# An antibody Fv against ATP synthase subunit delta

The target is ATP synthase subunit delta from Pseudobacteroides: MPLIDKRYAEALVEIADNANAIDEFQHELVEIIGIYKDQQDFRLFLNNPEVKIDTKKETLKSIFSKDLRPEILNFLLLLLDKDRIKHLPGINDEFIKLADIKRNTLNMTIISAAELDELQITKIKEKYGKLYSATSVKASVEIDQSLIGGVKVKIGDKVIDGSVKGRLESIKELLG

The starting Fv, with heavy (HC) and light (LC) chains each numbered sequentially: VH: EVQLQQSGPELVKPGASVKMSCKASGYIHPRGYMHWVKQKPGQGLEWIGYIRPYDGEIKYNEKFKGKATLTSDKSSSTAYMELSSLTSEDSAVYYCAREFLSVYWGQGTLVTVSA VL: DIVMTQSPATLSVTPGDRVSLSCRASQSVLLQLHWYRQKSHESPRLLIKYAILRESGIPSRFSGSGSGSDFTLSINSVEPEDVGVYYCQNLLIVPYTFGSGTKLEIK

The two are predicted to dock like this:
Amino acid sequence: MPLIDKRYAEALVEIADNANAIDEFQHELVEIIGIYKDQQDFRLFLNNPEVKIDTKKETLKSIFSKDLRPEILNFLLLLLDKDRIKHLPGINDEFIKLADIKRNTLNMTIISAAELDELQITKIKEKYGKLYSATSVKASVEIDQSLIGGVKVKIGDKVIDGSVKGRLESIKELLG
Amino acid sequence: EVQLQQSGPELVKPGASVKMSCKASGYIHPRGYMHWVKQKPGQGLEWIGYIRPYDGEIKYNEKFKGKATLTSDKSSSTAYMELSSLTSEDSAVYYCAREFLSVYWGQGTLVTVSA
Amino acid sequence: DIVMTQSPATLSVTPGDRVSLSCRASQSVLLQLHWYRQKSHESPRLLIKYAILRESGIPSRFSGSGSGSDFTLSINSVEPEDVGVYYCQNLLIVPYTFGSGTKLEIK
């Protein structure tokens, strides 16, 4: 059922995101799904209740341990333990959806002269999320009293400087 | 699907060195292996070694240590093999092959060592 | 070094025949064995990976079996396009040795 598929995919996407390897995980899953779908005898073997679980696990390890990330191989072994290997295609479909959401996440650093409350942080996140057409926003907050006032926002290589210090530096540069 | 394009044929003198290339295109899994294989005319296949571009791990067939040097350039998706101190025994076709769950072969580079 | 012994060295067949090619490893390679076909003046082509898995795009008349040290490539109805030299390769134990090959011919 799709709910089960989604839960396994969510767990795997979080592991992939934490390893900064979403694209690699996705590619490995696609390759495994190709083998699973194309190799009828292998698929029947993995789903055969008369085959001992340890035999199935040894077979997966013998084939995949050289090439796959340990996290992906361990995930397949977990699916065997839970008798859920047949859910692989559905899990892959959900992984792709969730991976796409993660890729469309705006990451920003908010640098402020003073502490910001949650409402202020939320408004900044909404502003830049809308501006960049992101599906979600992650923000970290840093305090830098040398800004004197206002905020500076970093997004990748770009800096959007709304600080008092930034305005003073701009005036100084014009007088040069 | 991966495609491998190898550099063109080489005619070289004994004692010289040659460096050949293998450029991968299409999707290139970062954890894959790039293998090199020798085939003398009318003979079988002989494994030379691999380089793994992900972490730079290299393994050689002991027979080819000192003869072959494997390197790679991740930014151009190109692997290289240099053969040194060439003799007539080094005249062969040299294949690159990329391995990740499947294996894709280049078209081969002919090396001819002739006085 | 691991030795990969292929037999027969040459196999002459009629189209439609069922054939079996043997590969024996001098020590266990588990399932880490690939089968290739090389046609004249071409690069090798992967047929069977990990002893038992057919590569994408390979006709279903090809199948692989075995594990450990004894392996078989089967063609259940040989076609003229199957002419070439068939190699097995160890992928468990460095050096990743190839077998000497089996040449498949049509009578």
């Amino acid at each position: 059922m799709p709910l089960i598929d989604k839960r396994y995919a969510e767990a795997l996407v979080e592991i992939a995101d934490n390893a900064n390897a979403i694209d690699e995980f996705q590619h490995e899953l696609v390759e495994i799904i190709g083998i699973y779908k194309d190799q009828q005898d292998f698929r029947l073997f993995l789903n055969n209740p008369e085959v001992k679980i340890d035999t199935k696990k040894e077979t997966l390890k013998s084939i995949f341990s050289k090439d796959l990330r340990p996290e992906i191989l361990n995930f397949l072994l977990l699916l065997l333990d839970k008798d859920r290997i047949k859910h692989l295609p559905g899990i892959n479909d959900e992984f792709i959806k969730l991976a796409d959401i993660k890729r469309n996440t705006l990451n920003m650093t908010i640098i402020s002269a003073a502490e910001l409350d949650e409402l202020q942080i939320t408004k900044i996140k909404e502003k830049y999320g809308k501006l960049y057409s992101a599906t979600s926003v992650k923000a970290s907050v840093e305090i830098d009293q040398s800004l004197i006032g206002g905020v500076k926002v970093k997004i990748g290589d770009k800096v959007i400087d709304g600080s008092v210090k930034g305005r003073l530096e701009s005036i100084k540069e014009l007088l040069g | 699907e991966v495609q491998l394009q190898q550099s063109g044929p080489e005619l070289v003198k004994p004692g010289a060195s040659v460096k050949m290339s293998c450029k991968a295109s299409g999707y290139i899994h970062p954890r894959g292996y790039m293998h090199w294989v020798k085939q003398k005319p009318g003979q079988g296949l002989e494994w030379i070694g691999y380089i793994r571009p992900y972490d730079g791990e290299i393994k050689y067939n002991e027979k080819f240590k000192g003869k072959a040097t494997l390197t790679s350039d991740k930014s151009s998706s190109t692997a290289y093999m240099e053969l040194s101190s060439l003799t007539s025994e080094d005249s062969a076709v040299y294949y690159c092959a990329r391995e990740f769950l499947s294996v894709y072969w280049g078209q081969g580079t002919l090396v001819t060592v002739s006085a | 070094d691991i030795v990969m012994t292929q037999s027969p060295a040459t196999l002459s067949v009629t189209p439609g025949d069922r054939v079996s090619l043997s590969c024996r490893a001098s020590q266990s390679v588990l399932l880490q064995l690939h089968w290739y076909r090389q046609k004249s003046h071409e690069s090798p082509r992967l047929l069977i990976k990990y002893a038992i898995l057919r590569e994408s795009g390979i006709p279903s008349r090809f199948s692989g079996s075995g594990s450990g040290s004894d392996f078989t490539l089967s063609i259940n109805s040989v076609e003229p396009e199957d002419v070439g030299v068939y190699y097995c390769q160890n992928l468990l134990i460095v050096p990743y040795t190839f077998g000497s090959g089996t040449k498949l011919e049509i009578k």

Every structure and every effect on binding described here is computed rather than measured.

## Round 1

The edits are HC p.Arg31His + HC p.Tyr33Trp + LC p.Tyr50His + LC p.Leu53Pro. HC Arg31 forms a salt bridge with target Glu24, and HC Tyr33 rests on target Lys66. LC Tyr50 hydrogen-bonds to target Asp67, while LC Leu53 contacts target Gln39, Phe42 and Ile63.

With these edits in place, the binder is predicted to greatly underperform the starting design, which remains the template. No reliable binding pose emerges, so no single edit can be blamed.

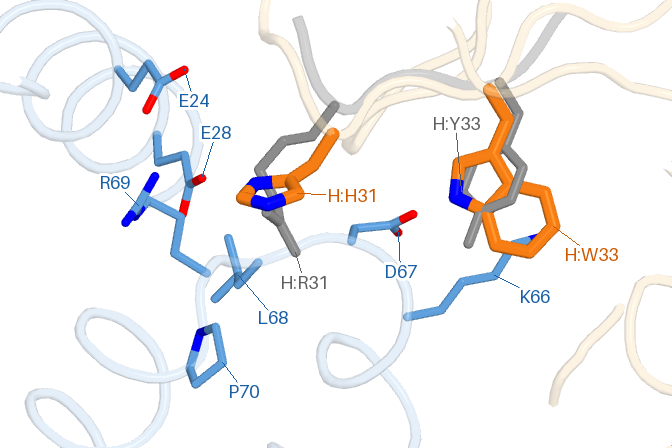
HC p.Arg31His + HC p.Tyr33Trp near target Glu24, Lys66 and Arg69, with old side chains gray, new ones orange and target residues blue. Here and below, any dashes link polar atoms that lie close in one sampled model; a bond that most other predictions lack is treated as absent in the text.

## Round 2

LC p.Tyr50Lys changes the CDR-L2 tyrosine that lies against target Ile63 and hydrogen-bonds to Asp67.

The variant is expected to surpass the template in binding, and replaces it. The lysine still rests on Ile63, hydrogen-bonds to its backbone and forms a salt bridge with Asp67. A long chain ending in a positive charge probably suits this pairing of hydrophobic and acidic neighbors.

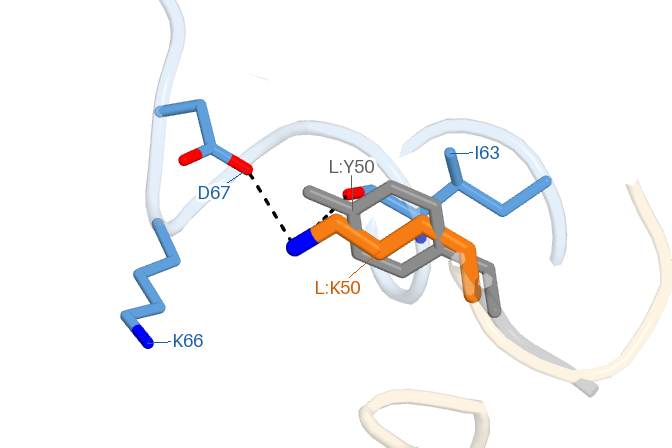
LC p.Tyr50Lys with target Ile63, Lys66 and Asp67.

## Round 3

This round combines HC p.Tyr27Trp + LC p.Leu31Thr + LC p.Leu91Gln + LC p.Tyr96Gly. The first two positions contact target His27 and Ser62/Ile63, respectively. LC Leu91 makes a backbone hydrogen bond to target Lys66, which LC Tyr96 grazes.

The variant shows poorer predicted binding. New hydrogen bonds reach target His27, Ser62 and Lys66, but LC Thr31 lacks the leucine's packing and LC Lys50 loses its bond to the Ile63 backbone. Added polar contacts may not repay those losses.

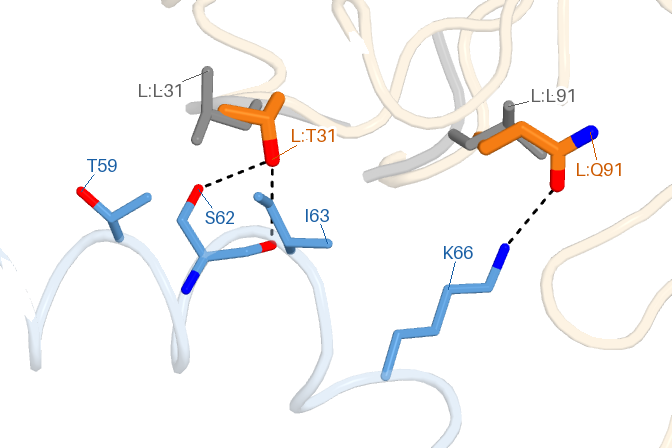
LC p.Leu31Thr + LC p.Leu91Gln with target Ser62, Ile63 and Lys66.

## Round 4

LC p.Leu53Met alters a CDR-L2 residue seated among target Ile35, Gln39, Phe42 and Ile63.

The modelled association is disfavored relative to the template. Methionine touches the same residues, so contacts do not explain the decline, though its flexibility may carry a cost.

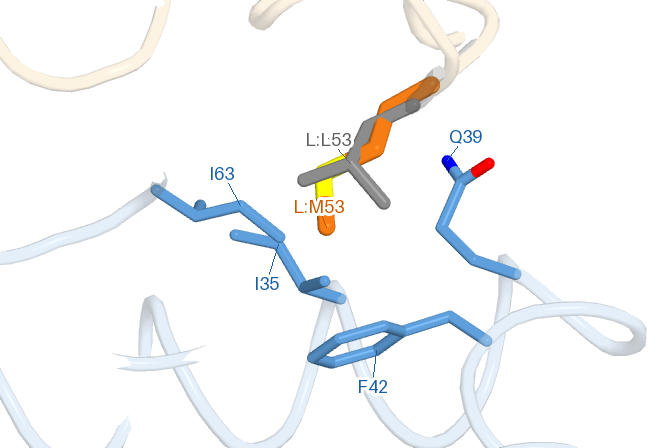
LC p.Leu53Met with target Ile35, Gln39, Phe42 and Ile63.

## Round 5

HC p.Phe100Trp enlarges a CDR-H3 ring that rests on target Glu28 and Asp67.

The predicted bond with the target is stronger, and the variant becomes the template. Tryptophan also reaches target His27, Glu31 and Leu68 and hydrogen-bonds to the Asp67 backbone. The indole probably helps by spanning two target segments while offering a donor that phenylalanine lacks.

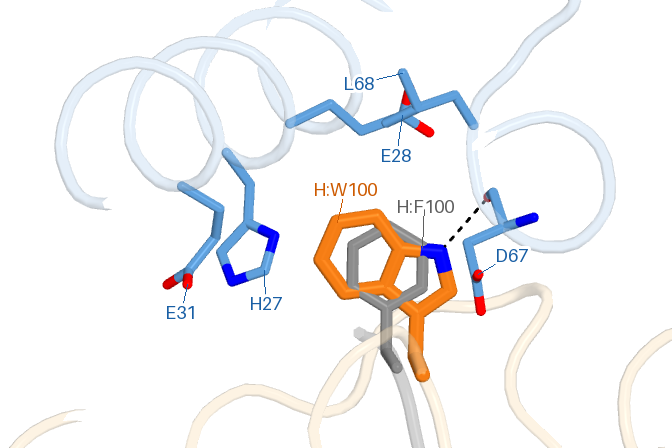
HC p.Phe100Trp with target His27, Glu28, Glu31, Asp67 and Leu68.

## Round 6

The edits are LC p.Leu30Asn + LC p.Lys50Ser + LC p.Leu91Met + LC p.Tyr96Asn. LC Lys50 engages target Ile63 and Asp67, and LC Leu91 bonds to Lys66 through backbone. The other two skim target Ser62 and Lys66.

Under these edits, predicted binding is essentially unaffected, and the template stays. The Asp67 salt bridge disappears, while LC Gln32 gains a hydrogen bond to the target's Ile63 backbone. The bridge thus seems dispensable in this combination.

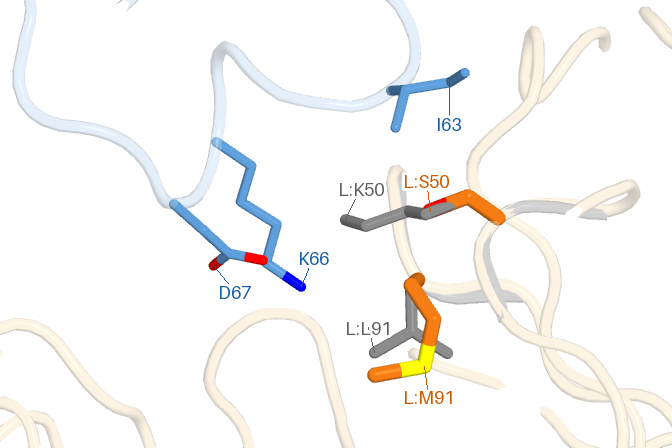
LC p.Lys50Ser + LC p.Leu91Met with target Ile63, Lys66 and Asp67.

## Round 7

LC p.Leu53Phe puts a ring in place of the leucine touching target Ile35, Gln39 and Phe42.

In the model, the binder appears to underperform the template. The ring adds contact with target Ile63, but LC Leu31 loses its packing and backbone hydrogen bond with target Ser62. Extra bulk at one site may unsettle another.

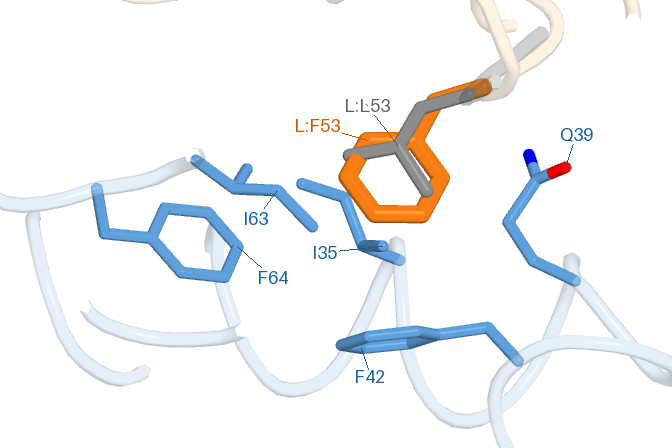
LC p.Leu53Phe with target Ile35, Gln39, Phe42 and Ile63.

## Round 8

This round applies LC p.Leu31Met + LC p.Arg54Lys + LC p.Leu91Glu + LC p.Tyr96Leu. The first three positions make backbone hydrogen bonds to target Ser62, Gln39 and Lys66, respectively, and LC Tyr96 brushes Lys66.

The variant is expected to fall short of the template in binding. LC Glu91 gains a salt bridge with target Lys66, but hydrogen bonds from LC positions 31 and 50 to target Ser62 and Ile63 vanish, possibly outweighing it.

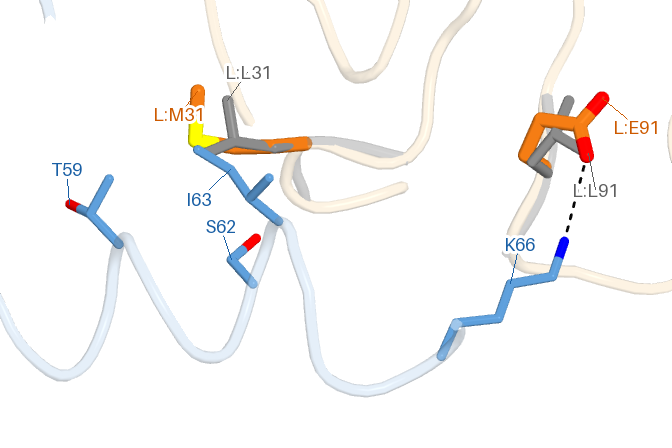
LC p.Leu31Met + LC p.Leu91Glu with target Ser62, Ile63 and Lys66.

## Round 9

HC p.Arg31Glu reverses a CDR-H1 charge that now only grazes target Glu24 and Arg69.

The variant shows much poorer predicted binding. The glutamate sits near target Glu24, on an acidic helix, so repulsion is the likely cause. Even a marginal contact position can be sensitive to charge.

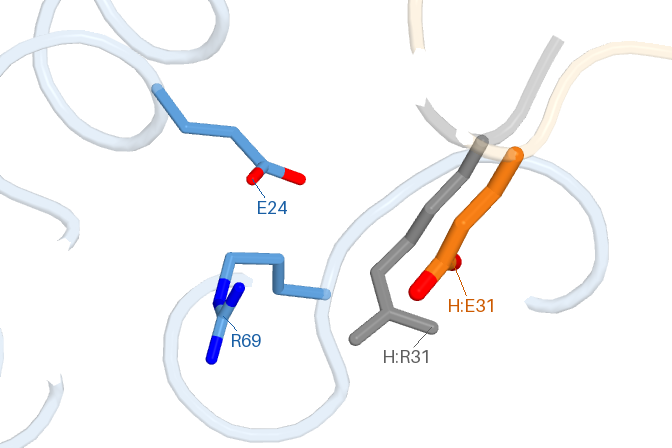
HC p.Arg31Glu with target Glu24 and Arg69.

## Round 10

The edits are HC p.Tyr27His + LC p.Gln32Glu + LC p.Lys50Ala + LC p.Leu53Tyr. In order, the old residues contact target His27, the Ser62 backbone, Ile63/Asp67, and the Ile35/Gln39/Phe42 patch.

The modelled association is strongly disfavored relative to the template. The prediction yields no dependable pose, leaving the cause unresolved.

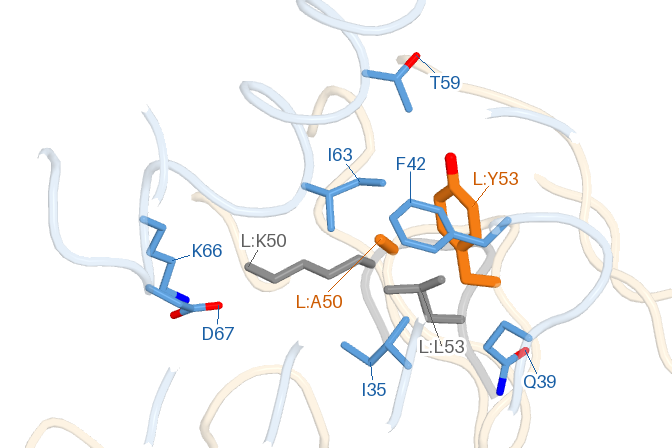
LC p.Lys50Ala + LC p.Leu53Tyr with target Ile35, Phe42, Ile63 and Asp67.

## Round 11

LC p.Ile52Asn makes polar a CDR-L2 residue that leans on target Ile63.

The predicted bond is far weaker than in the template. Asparagine merely skims target Gln39, and LC Leu31 loses its backbone hydrogen bond to target Ser62. A branched hydrophobic side chain may help seat the light-chain loops.

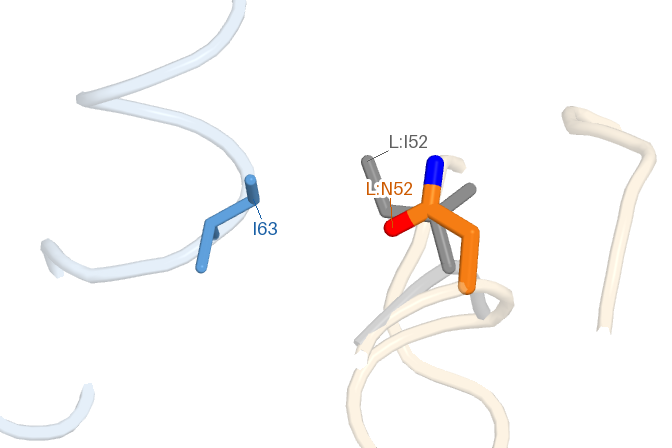
LC p.Ile52Asn with target Ile63.

## Round 12

This round combines HC p.Pro30Ile + HC p.Glu99Asp + LC p.Ile52Val + LC p.Tyr96Phe. HC Pro30 rests on target Glu24 and LC Ile52 on Ile63. HC Glu99 forms a salt bridge with target Lys66, which LC Tyr96 lightly touches.

Predicted binding is about the same, and the template stays. The Glu24 contact and salt bridge survive. LC Val52 has no steady target contact, suggesting that this position's hydrophobic character matters more than touching Ile63.

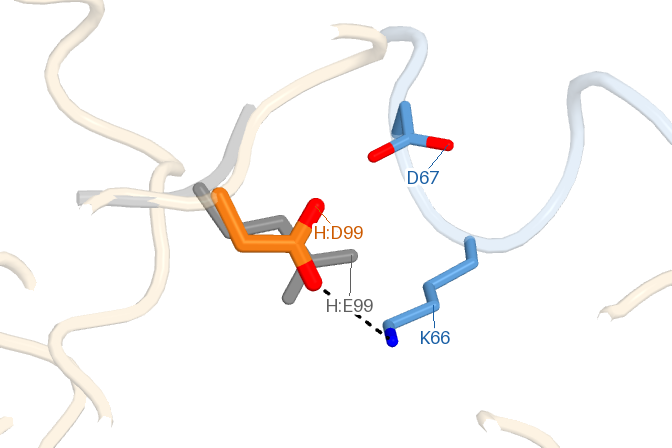
HC p.Glu99Asp with target Lys66 and Asp67.

## Round 13

The edits are HC p.His29Pro + HC p.Glu99Arg + HC p.Trp100Ala + LC p.Leu91Ala. HC His29 hydrogen-bonds to target Glu28, HC Trp100 spans target His27 to Leu68, and the other two engage target Lys66.

The binder is predicted to underperform the template. Proline and HC Ala100 scarcely reach the target, and HC Arg99 faces Lys66 with a like charge. Any of these could contribute.

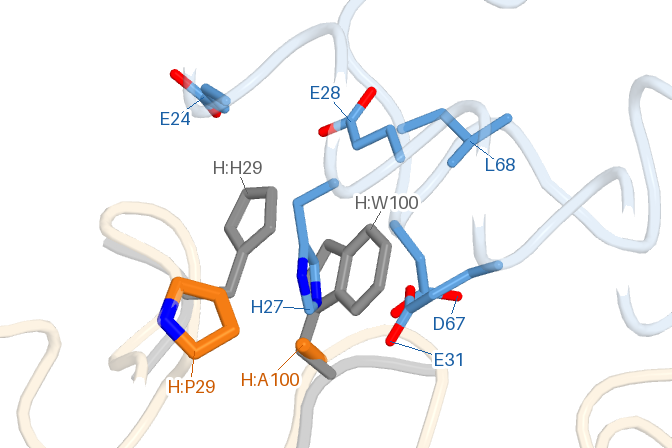
HC p.His29Pro + HC p.Trp100Ala with target His27, Glu28, Asp67 and Leu68.

## Round 14

This round applies HC p.Val103Thr + LC p.Leu31Phe + LC p.Leu53Phe + LC p.Val94Thr. Neither valine steadily touches the target. LC Leu31 contacts target Ser62 and Ile63, and LC Leu53 contacts Ile35, Gln39 and Phe42.

The variant is expected to surpass the template in binding, and all its edits carry forward. LC Phe31 extends to target Thr59, while LC Phe53 adds Ile63 and Phe64. Since LC Phe53 alone was disfavored in round 7, its value seems to depend on context. The rings may cooperate around Ile63, although the threonines could also contribute.

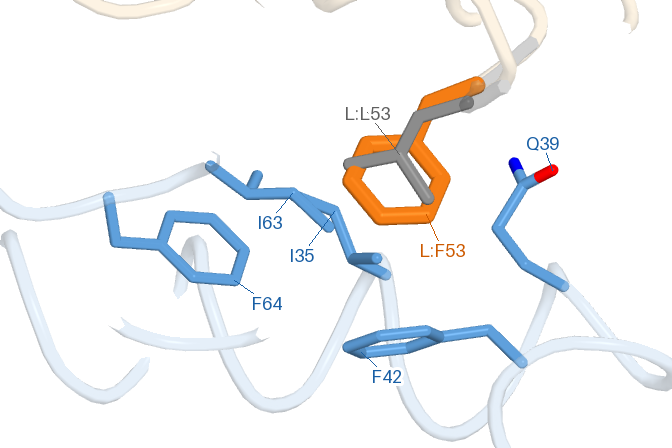
LC p.Leu53Phe with target Ile35, Gln39, Phe42, Ile63 and Phe64.

## Round 15

The edits are HC p.Tyr27Phe + LC p.Ile52Arg + LC p.Phe53Met + LC p.Tyr96Phe. HC Tyr27 contacts target His27, and LC Phe53 covers the patch including Phe64. LC Ile52 grazes target Gln39 and Ile63, and LC Tyr96 grazes Lys66.

The variant shows poorer predicted binding. Methionine misses target Phe64, and HC Trp100 loses target Leu68. Reduced packing or the charge at LC position 52 may be responsible.

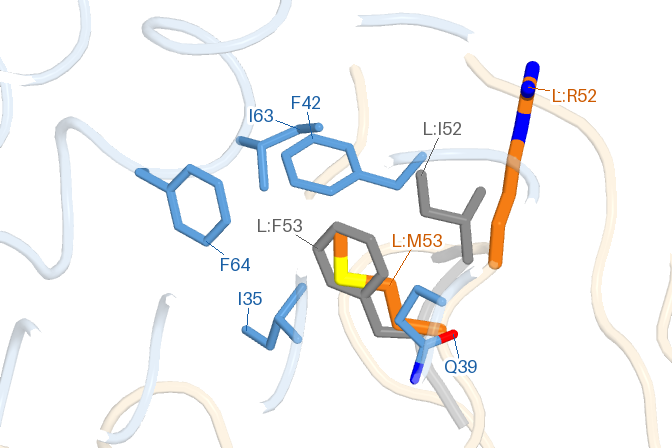
LC p.Ile52Arg + LC p.Phe53Met with target Gln39, Ile63 and Phe64.

## Round 16

LC p.Leu30Phe enlarges a CDR-L1 residue resting on target Ser62.

The modelled association is disfavored relative to the template. The ring makes only glancing contact with Ser62, suggesting a poorer fit than leucine's.

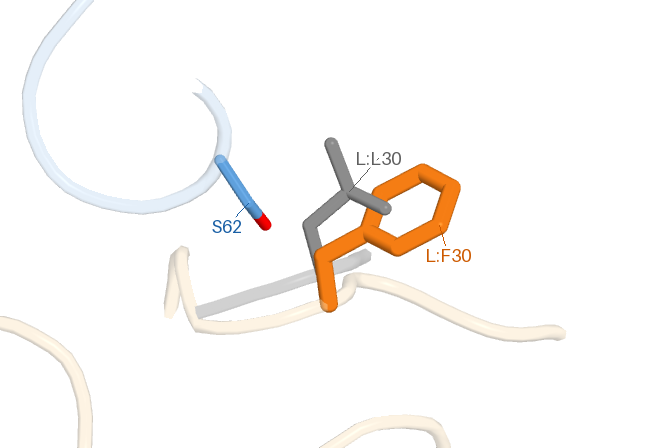
LC p.Leu30Phe with target Ser62.

## Round 17

This round combines HC p.His29Thr + HC p.Asp55Asn + HC p.Trp100Phe + LC p.Lys50Tyr. HC His29 hydrogen-bonds to target Glu28, HC Trp100 and LC Lys50 engage target Asp67, and HC Asp55 has no steady contact.

The predicted bond is far weaker than in the template. The Glu28 hydrogen bond, the indole's hydrogen bond and the Asp67 salt bridge all disappear. Undoing the edits of rounds 2 and 5 probably explains part of the drop.

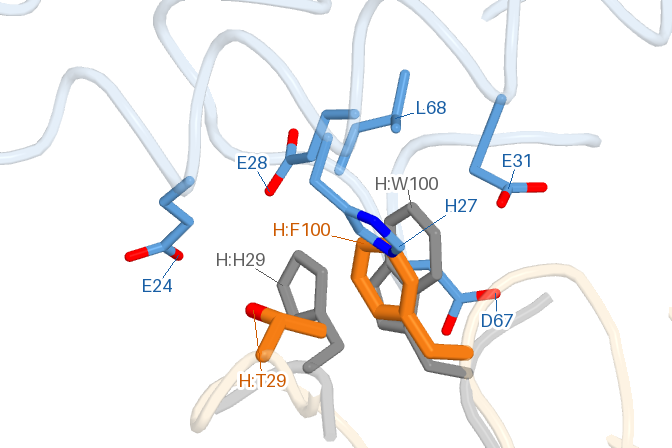
HC p.His29Thr + HC p.Trp100Phe with target His27, Glu28, Asp67 and Leu68.

## What this target wants

The best design comes from round 14 and is predicted to bind far better than the start. It carries HC p.Phe100Trp + HC p.Val103Thr + LC p.Leu31Phe + LC p.Tyr50Lys + LC p.Leu53Phe + LC p.Val94Thr.

Its sequence is: VH: EVQLQQSGPELVKPGASVKMSCKASGYIHPRGYMHWVKQKPGQGLEWIGYIRPYDGEIKYNEKFKGKATLTSDKSSSTAYMELSSLTSEDSAVYYCAREWLSTYWGQGTLVTVSA VL: DIVMTQSPATLSVTPGDRVSLSCRASQSVLFQLHWYRQKSHESPRLLIKKAIFRESGIPSRFSGSGSGSDFTLSINSVEPEDVGVYYCQNLLITPYTFGSGTKLEIK

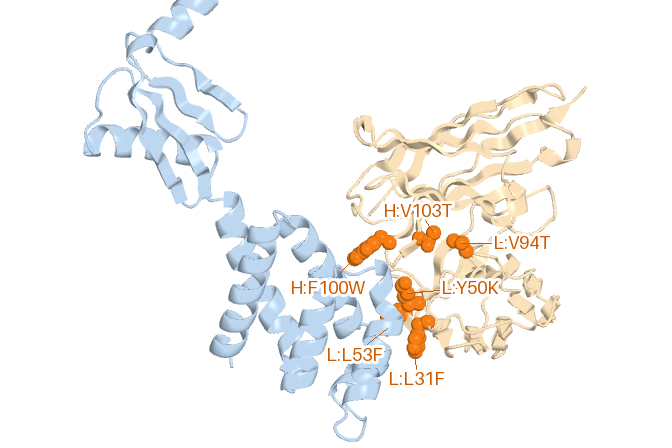
The final complex, with the target pale blue, the binder pale orange and side chains that differ from the start as orange spheres.

The predictions favor a large aromatic donor at HC position 100, bridging the target's acidic helix and Asp67/Leu68, and lysine over tyrosine at LC position 50, beside target Asp67. They favor phenylalanines at LC positions 31 and 53 around target Ile63, though that gain appears only in combination with the two threonines. The best design also keeps HC His29 against target Glu28 and an acid at HC position 99 against target Lys66.

The predictions disfavor an acid at HC position 31, a polar residue at LC position 52, methionine or an unaccompanied change to phenylalanine at LC position 53, and a ring at LC position 30. New polar contacts seem a poor trade when existing packing or backbone hydrogen bonds are lost.